Tuning an antibody Fv against a Meloidogyne deaminase domain

The target is a CMP/dCMP-type deaminase domain-containing protein from Meloidogyne, the root-knot nematodes, and the sequence used may represent only one domain. The site centers on its N-terminal helix and includes the chain terminus and neighboring strands and loops. All structures and binding effects described here are computed predictions, not experimental findings.

Target sequence: MTSDLLFINESFRLAQKAYDLQEVPVGCVFVFDGLIIGRGHNEVNKTKNPTRHAEFVAIDQANDWCCENGKDFQEVMEQTTVYVSLEPCIMCSSALYQLKIKRLLFGAKNLRFGGI

Starting Fv: VH: EVQLQQSGPELVQPGASVKISCKTSGYSLTTNALHWVKQSHGKSLEWIGGIFAELDLISYKQSFKDKATLTVDKSSSTAYMELNSLTSEDSAVYYCATWDRYYWGQGTLVTVSA VL: DILLTQSPAILSVSPGERVSFSCRASQSVGDFLHWFQQRINGSPRLLIEYVTSLASGIPSRFSGSGSGTDFTLTINSVESEDIADYYCQQSQRLPLTFGSGTKLEIK

Modelled complex:
């Protein structure tokens, strides 16, 4: 049974959380062996750091998870599926490509929150 | 506000099929998943499956894989669940619910008569 | 499939008493454990999501705790409107699964 539905939904929940915090509504989860090992939503405004996109927040958590569990980060990334509520920007896409993640799913371009 | 309005009760013969609707307002079925849940009389809730139509993601609990078919009509903002080959074990109340289970439909009673 | 076991099946308490509902998962669900209330003839109502987060519009007398496999829903001071069935539900893995439920009665 594929859990893609569950994990894409979680990325949307994180996007809603970012929206509620007056951030760009993007959420991201990294999934390894059926477990969420990294979660993030946009934190650019909160941290005043333009690199705190949801994807990079999630990467930091996944790295911490690997350290805590004695796993090799690169080996885990090659078996990790990434779910993002919105198509990643060029910077994030390049990072995911260089990490050699197993698979990427993302929501539709031009999602709108608060007004349909 | 989010509202999920389900079709009315169904009384059907064994072997027949039924198609339950769930019309949403304030909740886009284009960009949001929808879950379906069964509750037999006096029993707990059982997840049937979910659909996220934009990404062609449909998941079923294994026991419902050959029983239920989930679809979405985006133009009418209506989700459907079709149950086939009905038996008395399919008599239940069926709910639709938002992806986060914050909002639920009112339920649709399906009764499969002998 | 992750089995959720709720105990006891029935809780019978006096108004104003503190009551706790138990939910045990057959394997870890992390923090992906949620609680629902269902009154007679009603649809399920989300009370608590992600173990501890009170859903919008839910009175503060409701709280949740636990981690991993053992989880608790607590009503600090039971009111007559709390007569209902209570279910835990996990969203760590598909299929989504619900517990067998605990019925709350007021004596």
């Amino acid at each position: 049974m594929t859990s893609d539905l569950l994990f894409i939904n979680e990325s949307f929940r994180l996007a809603q959380k970012a929206y509620d915090l007056q951030e760009v509504p993007v959420g991201c989860v990294f999934v390894f062996d059926g477990l969420i090992i990294g979660r993030g939503h946009n934190e650019v405004n909160k941290t005043k750091n333009p690199t705190r996109h949801a994807e990079f927040v999630a990467i930091d958590q996944a790295n911490d998870w690997c350290c805590e569990n004695g796993k090799d980060f690169q080996e885990v990334m090659e078996q990790t599926t990434v779910y993002v509520s919105l198509e990643p920007c060029i910077m994030c896409s390049s990072a995911l490509y260089q990490l050699k993640i197993k698979r990427l799913l993302f929501g539709a371009k031009n999602l709108r929150f608060g007004g349909i | 506000e989010v509202q999920l309005q389900q079709s009315g009760p169904e009384l059907v013969q064994p072997g027949a099929s039924v198609k339950i609707s769930c019309k949403t307002s304030g909740y886009s079925l284009t960009t949001n998943a929808l879950h379906w849940v069964k509750q037999s009389h006096g029993k707990s809730l059982e997840w049937i499956g979910g659909i996220f139509a934009e990404l062609d993601l449909i998941s079923y609990k294994q026991s419902f894989k050959d029983k239920a078919t989930l679809t979405v009509d985006k133009s009418s903002s209506t989700a459907y669940m079709e149950l086939n080959s009905l038996t008395s074990e399919d008599s239940a109340v069926y709910y639709c619910a938002t992806w986060d289970r914050y909002y639920w439909g009112q339920g649709t009673l399906v009764t499969v008569s002998a | 499939d992750i089995l959720l076991t709720q105990s006891p099946a029935i809780l019978s308490v006096s108004p104003g008493e503190r009551v706790s509902f138990s939910c045990r998962a057959s394997q870890s669900v992390g923090d992906f454990l949620h609680w629902f209330q269902q009154r007679i003839n009603g649809s399920p109502r989300l009370l608590i999501e992600y173990v501890t987060s009170l859903a919008s519009g839910i009175p503060s007398r409701f709280s949740g705790s636990g981690s991993g496999t053992d989880f608790t829903l607590t009503i600090n001071s039971v009111e007559s409107e709390d007569i209902a069935d209570y279910y835990c539900q996990q969203s760590q893995r598909l299929p989504l699964t619900f517990g067998s439920g605990t019925k709350l009665e007021i004596k």

Antibody residues carry the prefix H: for the heavy chain or L: for the light chain, and target residues have no prefix. Numbering is sequential along each chain and follows no antibody scheme.

The target helix presents hydrophobic residues, including Leu5, Leu6, Ile8 and Phe12, alongside polar Asn9, Glu10 and Arg13. An adjacent strand supplies Ile36 and Arg39. In the starting model, the heavy chain lies against Ile8, Asn9 and Phe12, while the light chain reaches Met1, Glu10 and Ile36 and forms a salt bridge from L:Asp31 to Arg39. Each design is built on, and compared with, the best one so far, called the current lead.

The first design changes H:Phe52 to Tyr in CDR-H2, a mutation predicted to be beneficial. Both rings rest against Ile8 and Phe12, and the added hydroxyl has no evident hydrogen-bond partner on the target. Elsewhere, L:Phe32 gains contact with Glu10, while H:Leu55 loses its packing against Ile8 and L:Leu94 its packing against Ser3. The Fv may be settling a little differently, but the contacts offer no clear explanation. This design becomes the current lead.

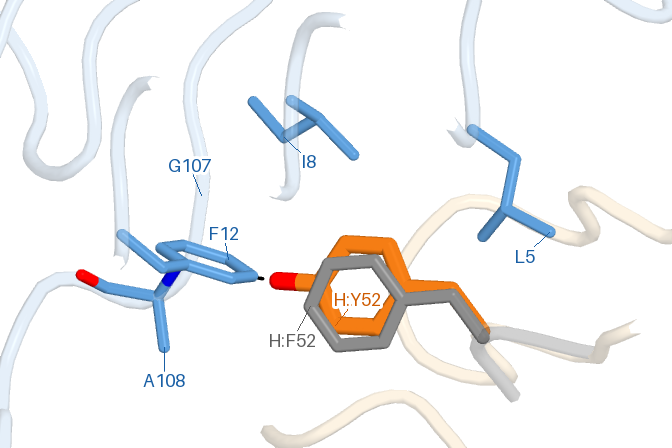
H:Phe52 to Tyr, with the old side chain in gray, the new one in orange, and target residues including Ile8 and Phe12 in blue. Dashes in these pictures mark polar contacts in a single prediction; the text follows the consensus of the predictions, so the two can differ.

Mutating L:Phe32 to Tyr in CDR-L1 is expected to enhance affinity. The phenylalanine lies against Glu10, Ile36 and Arg39 but cannot hydrogen-bond through its side chain. Tyrosine keeps the packing on Glu10 and Ile36 and adds hydrogen bonds to Glu10 and Arg39, although L:Tyr50 gives up its own bond to Glu10. A hydroxyl can both donate and accept, which probably suits a spot between an acidic and a basic side chain. The mutation is carried forward.

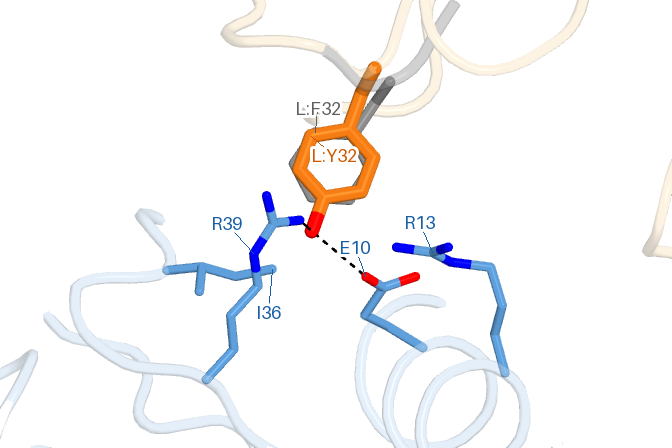
L:Phe32 to Tyr, shown with Glu10, Arg13, Ile36 and Arg39.

Replacing L:Tyr32 with Leu is predicted to be strongly deleterious. Leucine only grazes Glu10, Ile36 and Arg39, so both the packing and the hydrogen bonds disappear. L:Tyr50 recovers its bond to Glu10, evidently without making up the loss. Hydrophobicity alone seems insufficient here, where a short, branched side chain lacks the reach and flat face of a ring. L:Tyr32 stays.

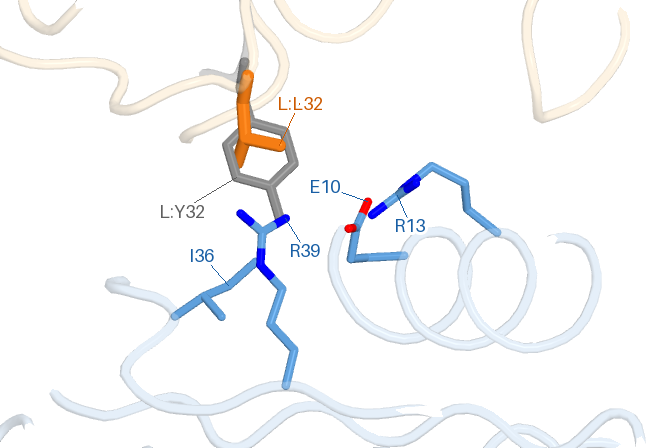
L:Tyr32 to Leu, shown with Glu10, Arg13, Ile36 and Arg39.

In CDR-L3, L:Ser91 to Leu is predicted to be neutral. Serine makes only glancing contact with Leu6, whereas leucine packs against it. Pairing two nonpolar side chains is chemically reasonable, yet an added contact need not bring a net gain. The current lead keeps its serine.

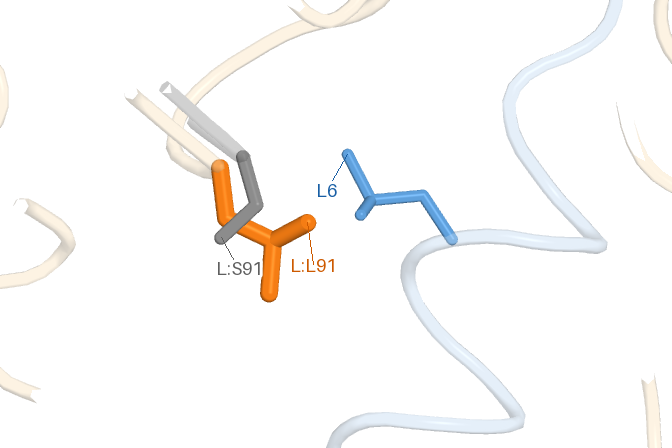
L:Ser91 to Leu, shown with Leu6.

The next design changes H:Thr30 to Val in CDR-H1, and the calculation shows no real preference. Neither residue maintains contact with the target, so exchanging a hydroxyl for a methyl group has little to act on. The mutation is not kept.

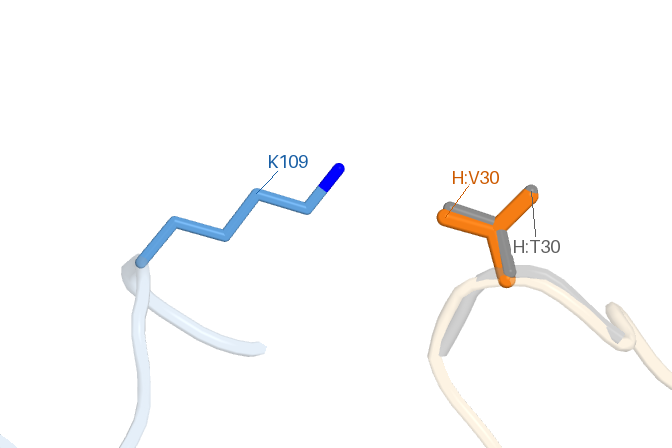
H:Thr30 to Val, shown with Lys109.

H:Leu55 to Ile, in CDR-H2, is expected to leave affinity about the same. Leucine brushes Ile8 and Phe106, and isoleucine is just as loosely placed against Leu105 and Phe106. Nearby, H:Tyr52 gains packing on Gly107 and a hydrogen bond to the Ala108 backbone, and H:Leu57 meets Ile8. These adjustments yield no clear predicted benefit, and the current lead stands.

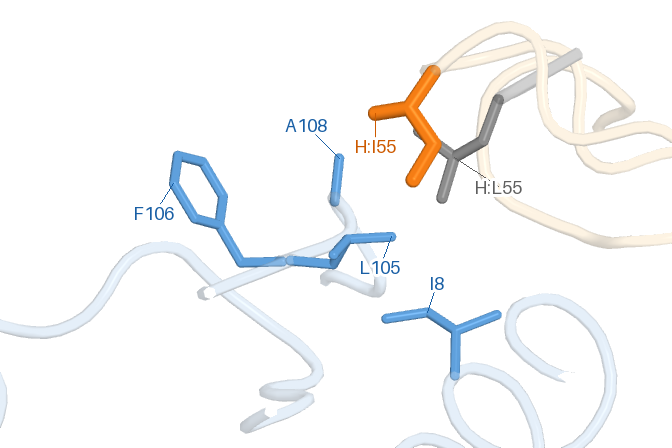
H:Leu55 to Ile, shown with Ile8, Leu105, Phe106 and Ala108.

In the same loop, H:Leu57 to Pro is predicted to destabilize the complex. Leucine covers both Asp4 and Leu5 near the start of the helix, while proline retains only Leu5. The shorter reach is a plausible cause, and the backbone restriction imposed by proline may also contribute. Leucine is retained.

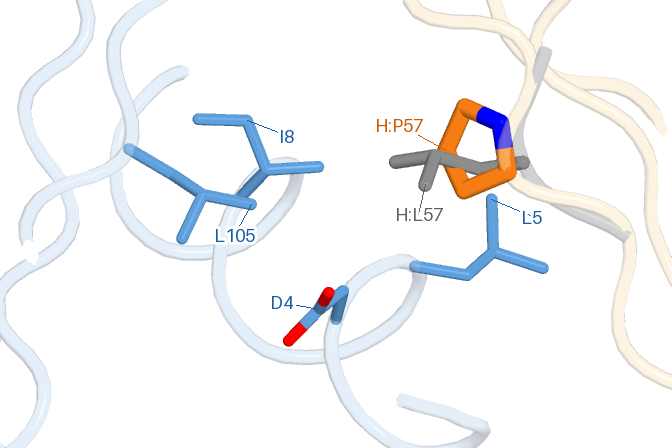
H:Leu57 to Pro, shown with Asp4, Leu5, Ile8 and Leu105.

Changing H:Thr31 to Gln in CDR-H1 is neutral in the model. Threonine sits at the fringe of Lys109. Glutamine is longer and could in principle accept a hydrogen bond from a lysine, but it finds no lasting partner on the target. With little lost and nothing gained, the current lead is unchanged.

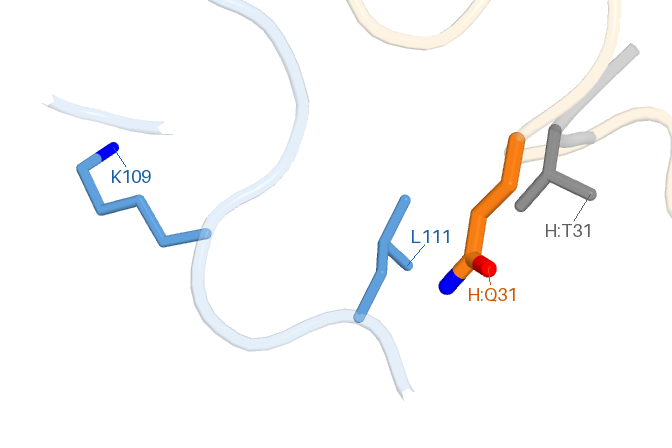
H:Thr31 to Gln, shown with Lys109 and Leu111.

For H:Ile51 to Val, at the base of CDR-H2, the calculation predicts no appreciable change. Both residues have only marginal contact with Leu5, so the missing carbon probably matters little to the interface. H:Ser59 picks up some packing against Leu5 without altering the outcome. The mutation is set aside.

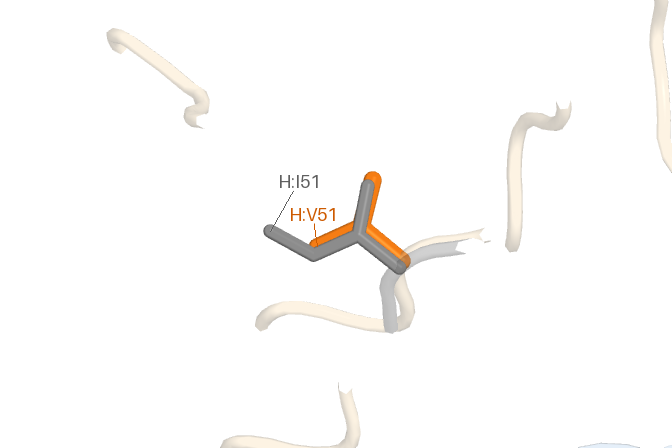
H:Ile51 to Val, with no target residue close enough to be drawn.

Substituting Val for L:Tyr50 in CDR-L2 is predicted to be neutral. Tyrosine packs against Arg13 and hydrogen-bonds to it, while valine scarcely reaches it. The contacts do not explain why this loss is tolerated, but the result suggests that an interaction can look convincing and contribute little overall. The current lead keeps the tyrosine.

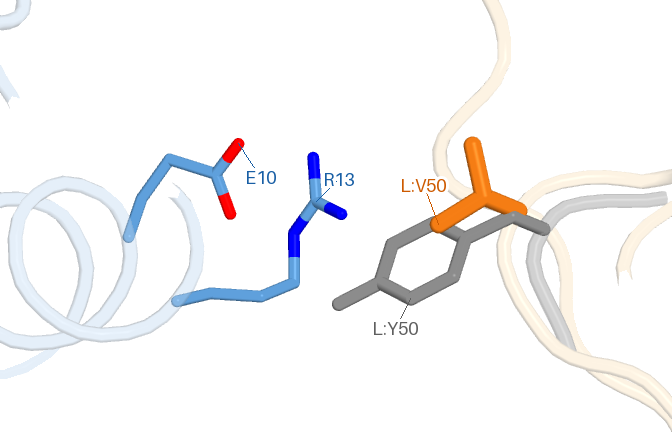
L:Tyr50 to Val, shown with Glu10 and Arg13.

H:Ser59 to His, in CDR-H2, is neither favored nor disfavored by the calculation. Serine hydrogen-bonds to the backbone of Thr2, and histidine preserves that bond while adding some packing on the same residue. Either polar side chain appears able to serve here, and the serine remains.

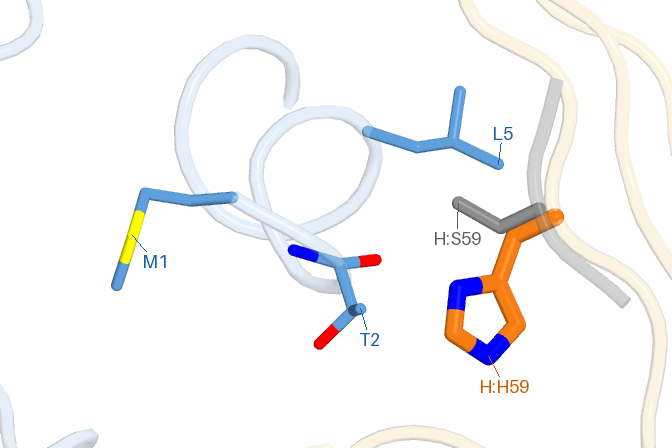
H:Ser59 to His, shown with Met1, Thr2 and Leu5.

A design combining H:Ala33 to Gly in CDR-H1 with L:Tyr32 to Phe is expected to reduce affinity. Alanine lightly touches Leu5 and Asn9, and glycine only Asn9. Phenylalanine packs against Glu10, Ile36 and Arg39 but forfeits both hydrogen bonds. The surroundings of Arg13 also change: L:Tyr50 switches its hydrogen bond from Arg13 to Glu10, L:Glu49 forms a salt bridge with Arg13, and H:Arg101 brings a like charge close to it. The earlier comparison of Phe and Tyr makes the missing hydroxyl a likely contributor, while the effect of the glycine cannot be separated. Neither mutation is kept.

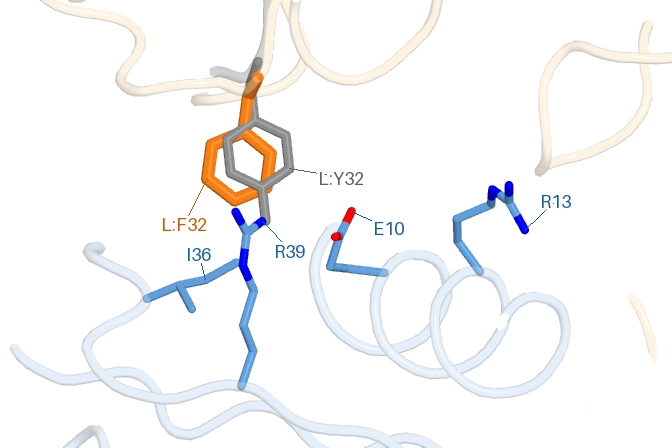
L:Tyr32 to Phe, shown with Glu10, Arg13, Ile36 and Arg39.

In CDR-H3, H:Trp99 to Tyr is strongly disfavored by the calculation. In the current lead, the indole spreads across Leu5, Leu6 and Asn9. Tyrosine holds only Asn9, and a regained contact between L:Leu94 and Ser3 does not compensate. Although the exchange preserves an aromatic side chain, a single ring is apparently too small to cover the two leucines. The tryptophan stays.

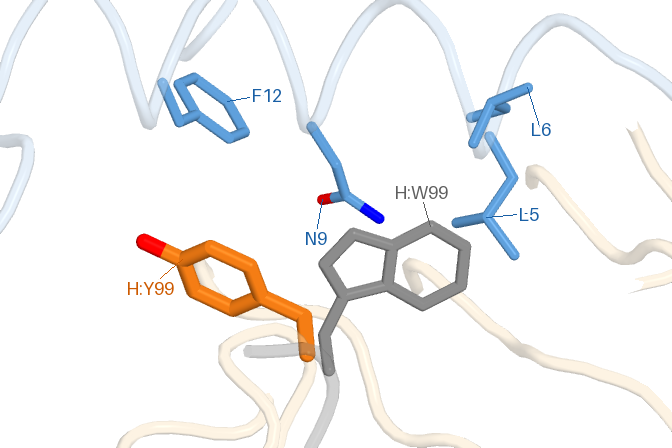
H:Trp99 to Tyr, shown with Leu5, Leu6, Asn9 and Phe12.

Mutating H:Ile51 to Arg has a neutral predicted effect. Like isoleucine and valine, arginine hardly meets Leu5. Tolerance of such different sizes and charges suggests that this side chain lies largely outside the interface, though it says little about the folding of the antibody itself. Isoleucine is retained.

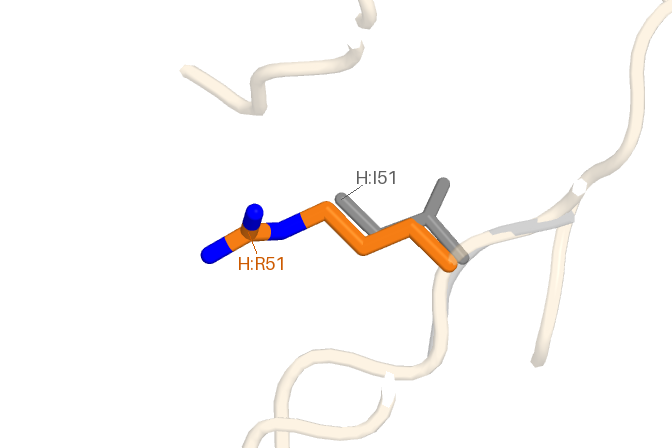
H:Ile51 to Arg, with no target residue near enough to appear.

Together, H:Tyr52 to Leu and the CDR-L3 mutation L:Leu94 to Phe are predicted to stabilize the complex. At H:52, packing moves from Ile8 and Phe12 to Leu5. At L:94, leucine packs only against Leu6, whereas phenylalanine spans Met1, Ser3, Leu5 and Leu6. Both new side chains thus converge on the largely nonpolar start of the target, where better coverage could explain the gain. Neither mutation is tested alone, so the credit belongs to the pair, and both enter the current lead.

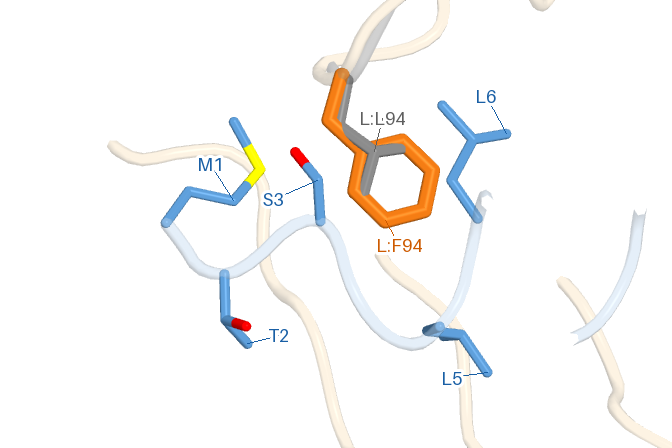
L:Leu94 to Phe, shown with Met1, Thr2, Ser3, Leu5 and Leu6.

With L:Tyr50 changed to Arg, predicted affinity falls sharply. The arginine still lies against Arg13, but it loses the hydrogen bond and places a positive charge near Arg13, Lys17 and Arg39. Elsewhere, H:Leu52 gains contact with Phe12 and H:Asn32 loses a hydrogen bond to Lys109. Since valine at L:50 also gives up the bond to Arg13 and is tolerated, electrostatic repulsion is the more likely cause. The mutation is discarded.

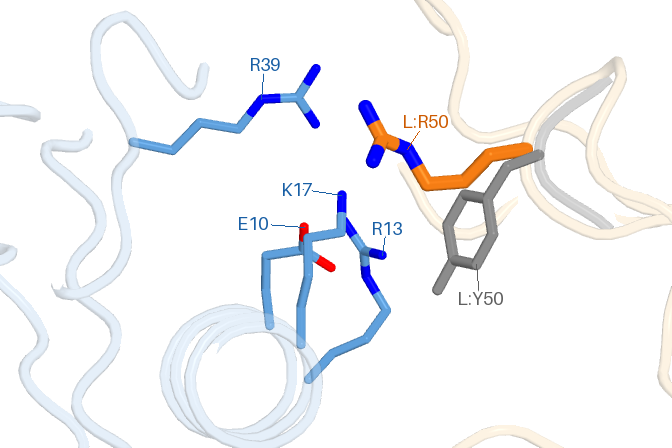
L:Tyr50 to Arg, shown with Glu10, Arg13, Lys17 and Arg39.

L:Phe94 to His is predicted to be deleterious. Histidine packs against Thr2 and Ser3, abandoning the contacts that phenylalanine makes with Met1, Leu5 and Leu6. Further losses involve L:Pro95 with Met1, H:Leu55 with Ile8 and H:Asn32 with Lys109. In exchange, H:Leu52 reaches Phe12, H:Ser59 meets Leu5, and L:Arg93 hydrogen-bonds to the Asp33 backbone. The smaller, more polar ring seems a poorer match for this hydrophobic patch, and phenylalanine is kept.

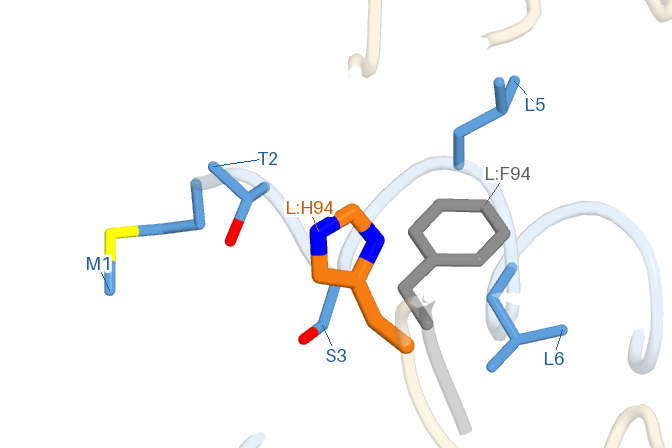
L:Phe94 to His, shown with Met1, Thr2, Ser3, Leu5 and Leu6.

The best design overall differs from the start by H:Phe52 to Leu, reached by way of Tyr, L:Phe32 to Tyr and L:Leu94 to Phe. The calculation favors it over the starting Fv by a large margin and models its interface with confidence.

Final Fv: VH: EVQLQQSGPELVQPGASVKISCKTSGYSLTTNALHWVKQSHGKSLEWIGGILAELDLISYKQSFKDKATLTVDKSSSTAYMELNSLTSEDSAVYYCATWDRYYWGQGTLVTVSA VL: DILLTQSPAILSVSPGERVSFSCRASQSVGDYLHWFQQRINGSPRLLIEYVTSLASGIPSRFSGSGSGTDFTLTINSVESEDIADYYCQQSQRFPLTFGSGTKLEIK

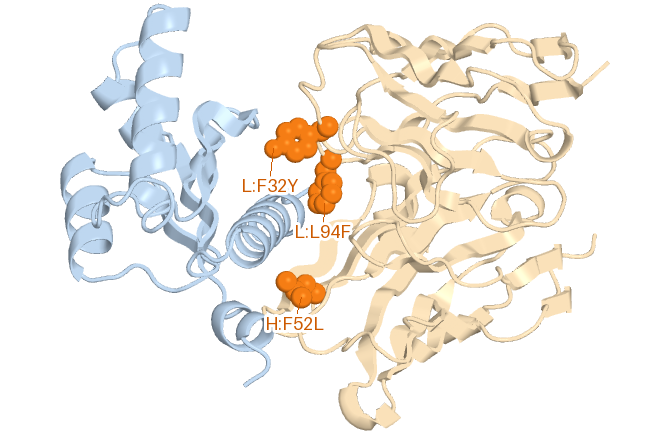
The whole final complex, with the target in pale blue, the Fv in pale orange, and side chains that differ from the start as orange spheres.

For this target, the predictions favor broad nonpolar coverage of the N-terminus and the first turns of the helix. H:Trp99 supplies a large ring over Leu5, Leu6 and Asn9, and L:Phe94 a hydrophobic ring across Met1, Ser3, Leu5 and Leu6. H:Leu57 covers Asp4 and Leu5, and H:Leu52, favored in combination with L:Phe94, also packs on Leu5. Between the helix and the neighboring strand, the preference is for a ring with a polar tip: L:Tyr32 rests on Ile36 and hydrogen-bonds to Glu10 and Arg39. The salt bridge from L:Asp31 to Arg39 persists, although no mutation tests its value.

The substitutions tried at H:30, H:31, H:51, H:55, H:59 and L:91 make little predicted difference, and L:50 accepts either uncharged residue examined. The calculations argue against a smaller ring at H:99, loss of the ring or hydroxyl at L:32, histidine at L:94, proline at H:57, and a positive charge at L:50 facing Arg13, Lys17 and Arg39.